Engineer: A methionine in one of the target's loops lies against aromatic side chains of a nanobody. The target is a ubiquitin-like protein from Pseudomonas, or possibly one domain of it: MTNINSDSGKINIRVMDQLRSTMQFEIKKTTILKKLMSAYCERSGAAIESLEFRLDGQPINKMDTPELLDMEDGDVIEVYQKNTLYS

The starting nanobody is: QVQLQESGGGLVQAGGSLRLSCAASGNTLSNYVVGWYRQAPGKEREFVAGIRGDRTSYADSVKGRFTISRDNAKNTVYLQMNSLKPEDTAVYYCAAYLRFSNYAYWGQGTQVTVSS

The two are predicted to dock like this:
Amino acid sequence: MTNINSDSGKINIRVMDQLRSTMQFEIKKTTILKKLMSAYCERSGAAIESLEFRLDGQPINKMDTPELLDMEDGDVIEVYQKNTLYS
Amino acid sequence: QVQLQESGGGLVQAGGSLRLSCAASGNTLSNYVVGWYRQAPGKEREFVAGIRGDRTSYADSVKGRFTISRDNAKNTVYLQMNSLKPEDTAVYYCAAYLRFSNYAYWGQGTQVTVSS
């Protein structure tokens, strides 16, 4: 079955860790990204304070939204442990 | 450094209008993403509207009723709120941040109360 829901105002975003493991989230384009970051942490068991989230290598402001950040369906947010700069 | 001051809140009857202002000092807002957020008692702060350059964005609950605009000459961002509803009652905050930055500057908030 093919179902095109391009008009729902939602996009699918993948969050990829340093081991290339991914979680997928569907959120509205106007959702504050802190909500996605919090959901990732709940499902992975991580503390949000220990993580850094980036898009295309750039840090993401947690108060930003996918729409204001010009994200597209299928975009990948990268997540890192904050102290991995030495490894 | 940017300091933000909200103004324009108050008490208004349902169906009425208010215009909020977010005036900045210390630096220009022209390169900043500026957003309006609101928080009702007992609820989390939620996005209302934002502006980055020419791009604007609105929460679904306010589309068609609220308009965000920027006046760079006055270093001020406005939120025009029309057709106000009791559920719009909240403290409204403006925030400004540079794209690709972890830090945001916040105003102290202005109360909007919509009575029936």
């Amino acid at each position: 079955m093919t179902n095109i829901n391009s008009d729902s105002g939602k996009i699918n975003i993948r969050v990829m860790d340093q081991l290339r493991s991914t979680m997928q989230f569907e959120i509205k384009k106007t959702t504050i990204l802190k909500k996605l970051m919090s959901a990732y942490c709940e499902r992975s068991g991580a503390a949000i304070e220990s993580l850094e989230f980036r898009l295309d290598g750039q840090p993401i402001n947690k108060m930003d939204t996918p729409e204001l950040l010009d994200m597209e369906d299928g975009d990948v947010i990268e997540v890192y442990q904050k102290n991995t700069l030495y490894s | 450094q940017v300091q933000l001051q909200e103004s324009g809140g108050g008490l208004v009857q349902a169906g009425g209008s208010l215009r909020l202002s977010c005036a900045a000092s210390g630096n220009t807002l022209s390169n900043y993403v500026v957003g309006w957020y609101r928080q009702a008692p007992g609820k989390e702060r939620e996005f209302v509207a934002g502006i980055r350059g020419d791009r604007t964005s609105y929460a679904d609950s306010v589309k068609g009723r609220f308009t965000i605009s920027r006046d760079n000459a006055k270093n001020t961002v406005y939120l025009q709120m029309n057709s106000l509803k009791p559920e719009d009652t909240a403290v409204y905050y403006c925030a400004a941040y540079l794209r690709f930055s972890n830090y945001a500057y916040w105003g102290q908030g202005t109360q909007v109360t919509v009575s029936s």

How do they fit together?

Analyst: Every structure and outcome here is a computed prediction, with no assay behind it. Numbering is sequential along each chain, with no antibody scheme applied. The methionine, Met63, meets the binder's framework Tyr37 and Trp106, while framework Phe47 covers the target's Thr30, Ile32, Thr65 and Leu68. CDR2 faces the target's acidic Glu67 and Asp70, and CDR3 follows its loop from Gln58 to Asp64.

Engineer: What happens with phenylalanine 100 to tyrosine and serine 101 to glycine, in CDR3?

Analyst: This candidate is a poorer predicted binder. Originally Phe100 rests on the target's Gln58, and the backbone of Ser101 hydrogen-bonds to its Asn61. Afterwards no pose is reliable. Glycine may loosen the loop, or the added hydroxyl may fit badly; the effects cannot be separated.

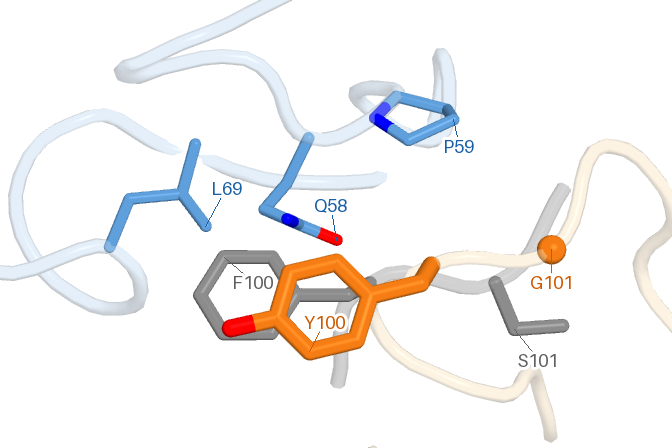
Phenylalanine 100 to tyrosine and serine 101 to glycine near Gln58, Pro59 and Leu69, with old side chains gray, new ones orange and target residues blue. Only one of the repeated predictions is pictured each time, with dashes for its possible hydrogen bonds; the description keeps to bonds found in a majority of the models.

Engineer: And serine 57 to aspartate in CDR2, with arginine 99 to threonine in CDR3?

Analyst: A large predicted loss, with the binder's placement uncertain. Ser57 hydrogen-bonds to the target's Glu67 and lies against it and Leu68, while Arg99 only grazes Leu69 and Asp70. Aspartate beside Glu67 plausibly causes repulsion, though losing the arginine could also contribute.

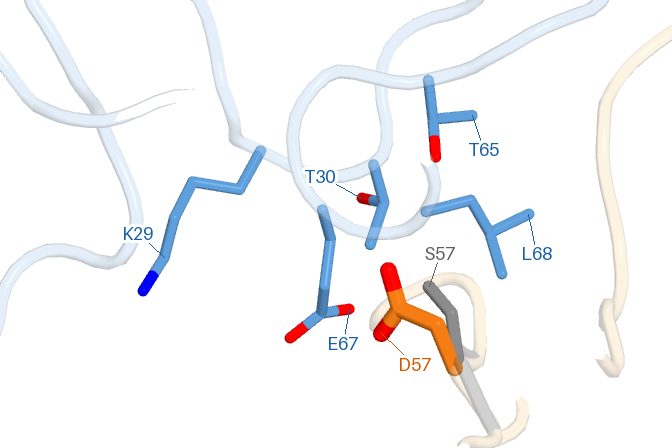
Serine 57 to aspartate, laid onto the earlier pose, near the target's Thr65, Glu67 and Leu68.

Engineer: What about arginine 55 to lysine, in CDR2?

Analyst: It is predicted to improve binding. Lysine keeps arginine's salt bridge to the target's Asp70, and also settles against Glu67 and hydrogen-bonds to its backbone. The smaller charged tip seems to fit this acidic patch more closely. This becomes the running best.

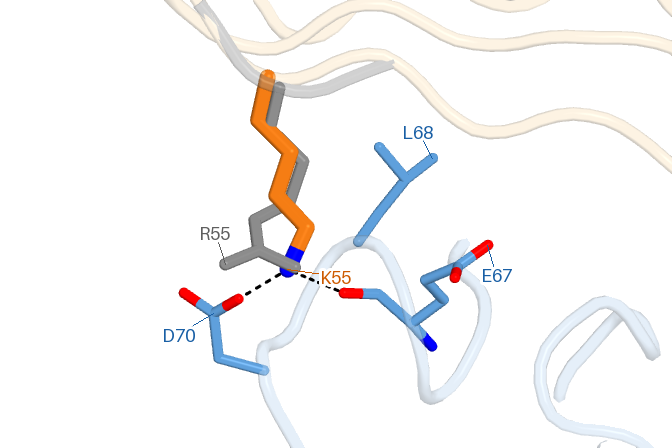
Arginine 55 to lysine beside the target's Glu67, Leu68 and Asp70.

Engineer: With Lys55 in place, how does tyrosine 97 to glutamate fare in CDR3?

Analyst: The modelled interface deteriorates. Tyr97 lies against the target's Asn61 and Asp64 and hydrogen-bonds to the latter. Glutamate instead touches Asn61 and Met63 and bonds to the backbone of Lys62 and Met63, in a shifted pose. The binder's Val33 and Arg52 gain contacts, but Tyr37 loses its bond to the Met63 backbone and Phe47 leaves Thr30 and Leu68. The new contacts apparently do not repay that disruption.

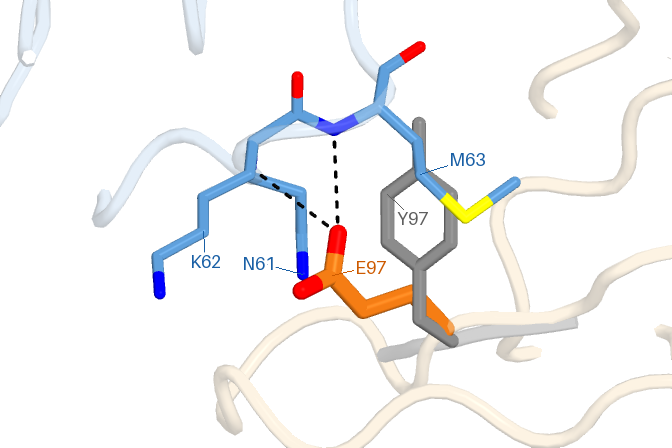
Tyrosine 97 to glutamate, with the old binder laid onto the new pose, by the target's Asn61, Lys62 and Met63.

Engineer: And arginine 52 to histidine, in CDR2?

Analyst: That candidate is a much poorer predicted binder. Arg52 hydrogen-bonds to the backbone of the target's Leu68 and forms a salt bridge with Asp70. With histidine, no dependable pose emerges. Being shorter and mostly uncharged, it probably cannot do the same work.

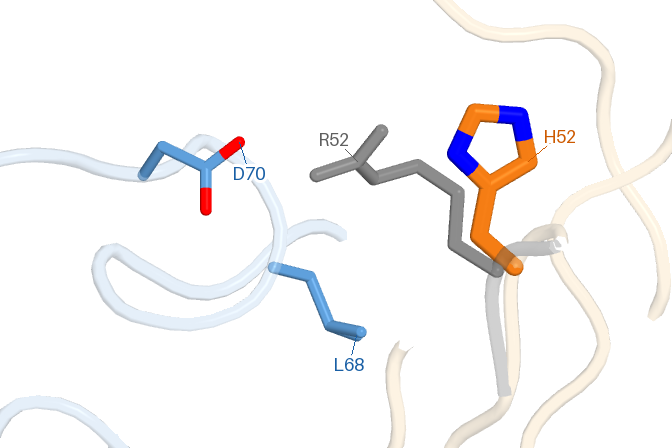
Arginine 52 to histidine near the target's Leu68 and Asp70.

Engineer: What does asparagine 102 to leucine do in CDR3?

Analyst: It is predicted to impair binding. Asn102 only brushes the target's Glu52, Ile60 and Asn61. Leucine packs against Pro59, but the binder's neighbouring Tyr103 loses its backbone hydrogen bond to Asn61. The hydrophobic contact may come at the price of pulling the loop out of line.

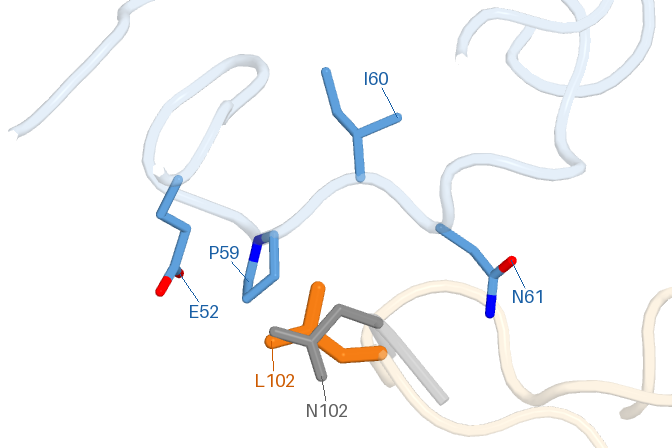
Asparagine 102 to leucine among the target's Glu52, Pro59, Ile60 and Asn61.

Engineer: What about serine 101 to arginine, in the same loop?

Analyst: The predicted loss is large, and the pose becomes uncertain. Ser101 bonds to the target's Asn61 through its backbone, which arginine could also do in principle, so the contacts alone do not explain this. Serine may support a loop shape that neither arginine nor the earlier glycine favors.

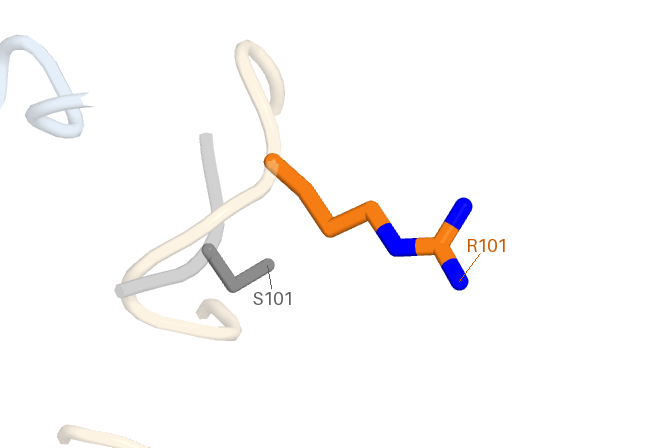
Serine 101 to arginine, with no target residue close enough to be drawn.

Engineer: Further along CDR3, tyrosine 103 to serine with alanine 104 to lysine?

Analyst: The modelled interface deteriorates sharply. Beforehand, the Tyr103 backbone bonds to the target's Asn61, which Ala104 just skims; afterwards no placement is trustworthy. Removing the ring could unsettle the loop, and lysine could be repelled by the target's Lys62. Either mutation may be responsible.

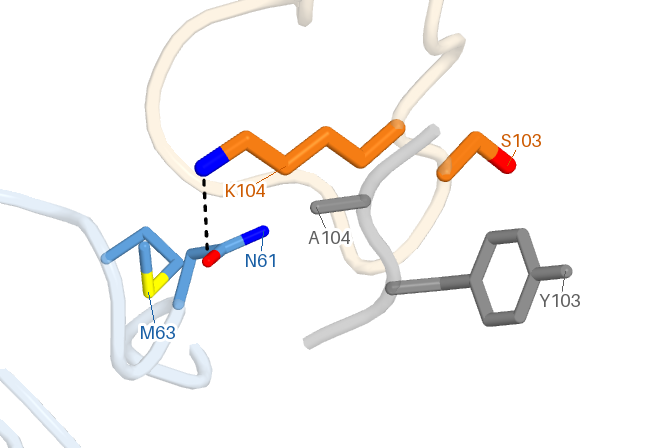
Tyrosine 103 to serine and alanine 104 to lysine near the target's Asn61 and Met63.

Engineer: How about valine 33 to isoleucine in CDR1, with asparagine 102 to threonine in CDR3?

Analyst: A predicted gain. Val33 grazes the target's Leu68, and isoleucine grazes Asp64 too. Thr102 lightly touches Pro59, Ile60 and Asn61, where asparagine brushed Glu52, Ile60 and Asn61. The binder's Arg52 also now leans on Leu68. These small shifts suggest a snugger fit, without showing which mutation provides it. Both join Lys55 in the running best.

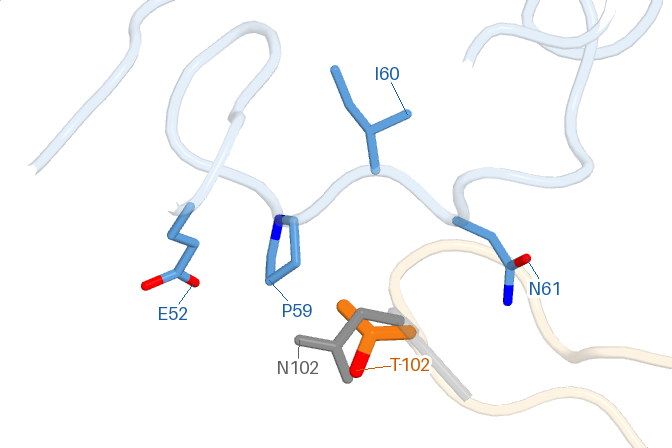
Asparagine 102 to threonine beside the target's Glu52, Pro59, Ile60 and Asn61.

Engineer: On that design, what does arginine 52 to tyrosine do?

Analyst: It is predicted to impair binding severely. Arginine lies on the target's Leu68, bonds to its backbone and pairs with Asp70, whereas tyrosine yields no credible pose. As with histidine, a ring seems a poor substitute for a long, flexible hydrogen-bond donor.

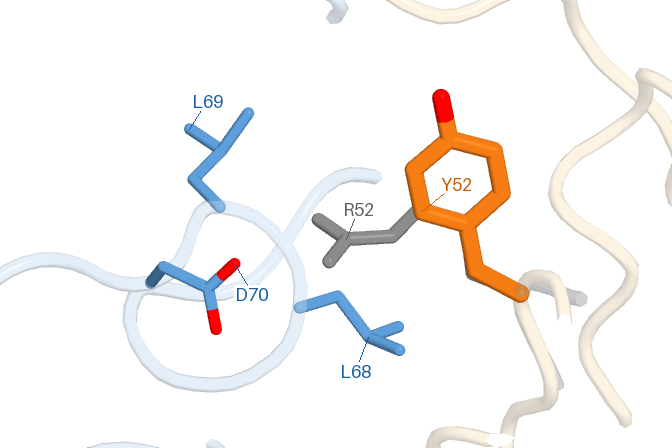
Arginine 52 to tyrosine near the target's Leu68, Leu69 and Asp70.

Engineer: And tyrosine 97 to glutamate, now alongside Ile33 and Thr102?

Analyst: Here it is a large predicted loss. Tyrosine's packing on the target's Asn61 and Asp64 and its bond to Asp64 give way to an uncertain pose. A carboxylate facing Asp64 would be repelled, which could explain both this result and the earlier shift.

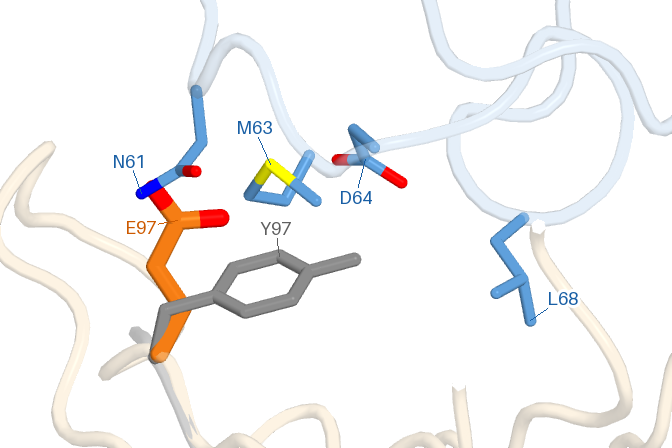
Tyrosine 97 to glutamate, laid onto the earlier pose, near the target's Asn61, Met63, Asp64 and Leu68.

Engineer: What if tyrosine 97 to glutamate comes with alanine 104 to glutamate?

Analyst: The candidate is a poorer predicted binder than the running best, though less so than with Glu97 alone. Glu97 gives up the target's Asp64 for Asn61, Met63 and the Lys62 backbone. Where alanine skimmed Asn61, Glu104 forms salt bridges with the target's Lys34 and Lys62, which probably soften the loss. The pose shifts again: the binder's Ile33 and Arg52 gain contacts, while Tyr37 and Phe47 give up the same ones as before.

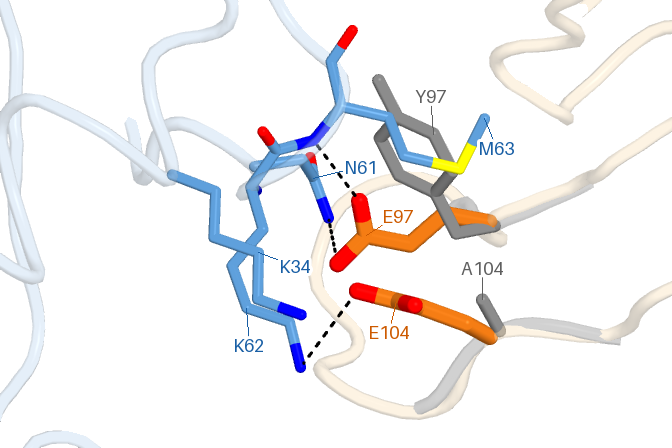
Tyrosine 97 to glutamate and alanine 104 to glutamate, with the old binder laid onto the new pose, by the target's Lys34, Asn61, Lys62 and Met63.

Engineer: What about phenylalanine 100 to glycine?

Analyst: The modelled interface deteriorates greatly. The ring rests on the target's Gln58, while glycine hardly reaches Gln58 or Pro59. Lost packing and a floppier CDR3 are both plausible causes.

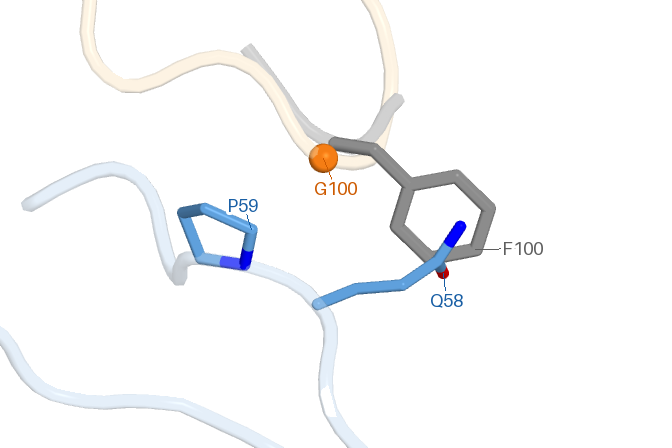
Phenylalanine 100 to glycine beside the target's Gln58 and Pro59.

Engineer: And lysine 55 to phenylalanine with tyrosine 103 to phenylalanine?

Analyst: Predicted binding is about unchanged. Phe103 keeps the backbone bond to the target's Asn61, so the hydroxyl looks dispensable. Phe55 lies on Glu67 and Leu68, giving up lysine's bond to the Glu67 backbone and its salt bridge to Asp70. The binder's Arg52 loses its bridge to Asp70 too. Packing may offset these polar losses, but the running best stays as it is.

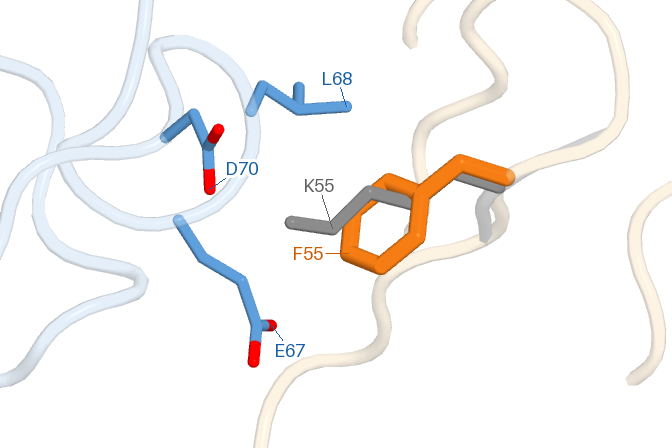
Lysine 55 to phenylalanine near the target's Glu67, Leu68 and Asp70.

Engineer: How does arginine 99 to tyrosine fare?

Analyst: It is a predicted loss. Arg99 only brushes the target's Leu69, and tyrosine makes no lasting contact, so the contacts explain little. Positive charge near the target's Asp70 may help from a distance, which would also fit the earlier threonine candidate.

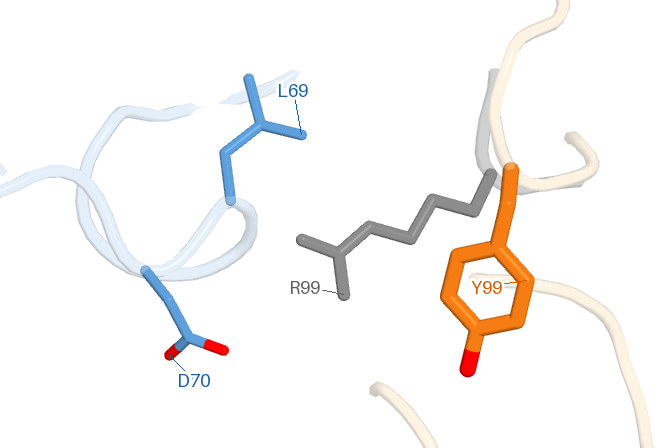
Arginine 99 to tyrosine near the target's Leu69 and Asp70.

Engineer: What does alanine 104 to glutamate do by itself?

Analyst: The modelled interface improves. Alanine scarcely reaches the target's Asn61; glutamate hydrogen-bonds to it, forms a salt bridge with Lys62 and lies against Met63. Its length and charge appear to suit this loop, outweighing the loss of a salt bridge between the binder's framework Asp60 and the target's Lys28. Glu104 joins the running best.

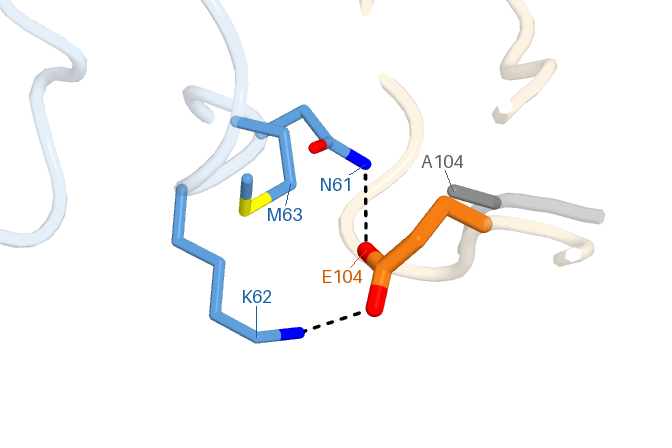
Alanine 104 to glutamate beside the target's Asn61, Lys62 and Met63.

Engineer: And arginine 52 to leucine with glutamate 104 to aspartate?

Analyst: That is a far poorer predicted binder. Leu52 merely grazes the target's Leu68, without arginine's bond to its backbone or bridge to Asp70. The shorter Asp104 keeps the bridge to Lys62 but loses Asn61 and Met63. The other replacements of Arg52 make leucine a likely cause, though both mutations may contribute.

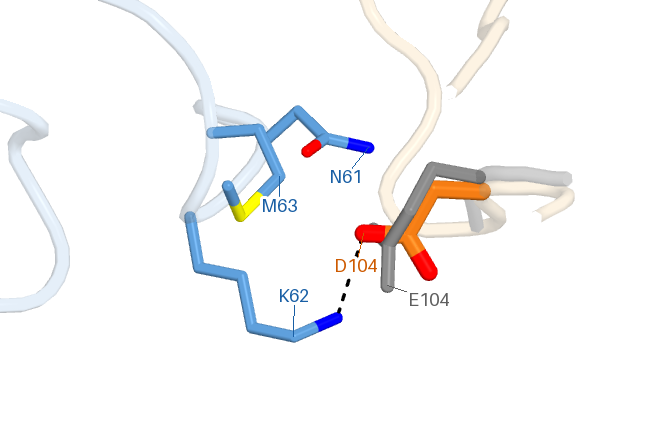
Glutamate 104 to aspartate near the target's Asn61, Lys62 and Met63.

Engineer: Which design comes out best overall?

Analyst: The one carrying Ile33, Lys55, Thr102 and Glu104. It is a much better predicted binder than the start, with a confidently modelled interface: QVQLQESGGGLVQAGGSLRLSCAASGNTLSNYIVGWYRQAPGKEREFVAGIRGDKTSYADSVKGRFTISRDNAKNTVYLQMNSLKPEDTAVYYCAAYLRFSTYEYWGQGTQVTVSS

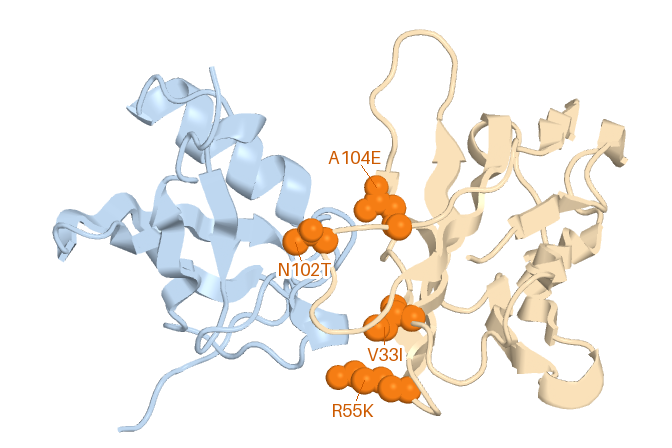
The whole final complex, with the target pale blue, the binder pale orange and side chains that differ from the start as orange spheres.

Engineer: So what does this target want from a binder?

Analyst: The predictions favor aromatic cover for its hydrophobic residues: binder Tyr37 and Trp106 on Met63, and Phe47 on Ile32 and Leu68, though none of these is varied. By the target's Glu67, Leu68 and Asp70, they favor arginine at binder position 52 and the small, neutral Ser57. At 55, lysine is preferred to arginine, and phenylalanine looks tolerable.

Along the target's loop, they favor binder Tyr97 against Asp64, Phe100 on Gln58, and a glutamate at 104 long enough to reach Asn61, Lys62 and Met63. Ser101 and an aromatic residue at 103 appear to hold the backbone against Asn61. Ile33 and Thr102 are favored as a pair, and Arg99 is worth keeping despite its light contact.

They disfavor replacing Arg52, placing acids opposite the target's Asp64 or probably Glu67, and stripping the ring from position 100. They also disfavor new contacts that cost CDR3 its backbone bonds or move the framework off its hydrophobic patch.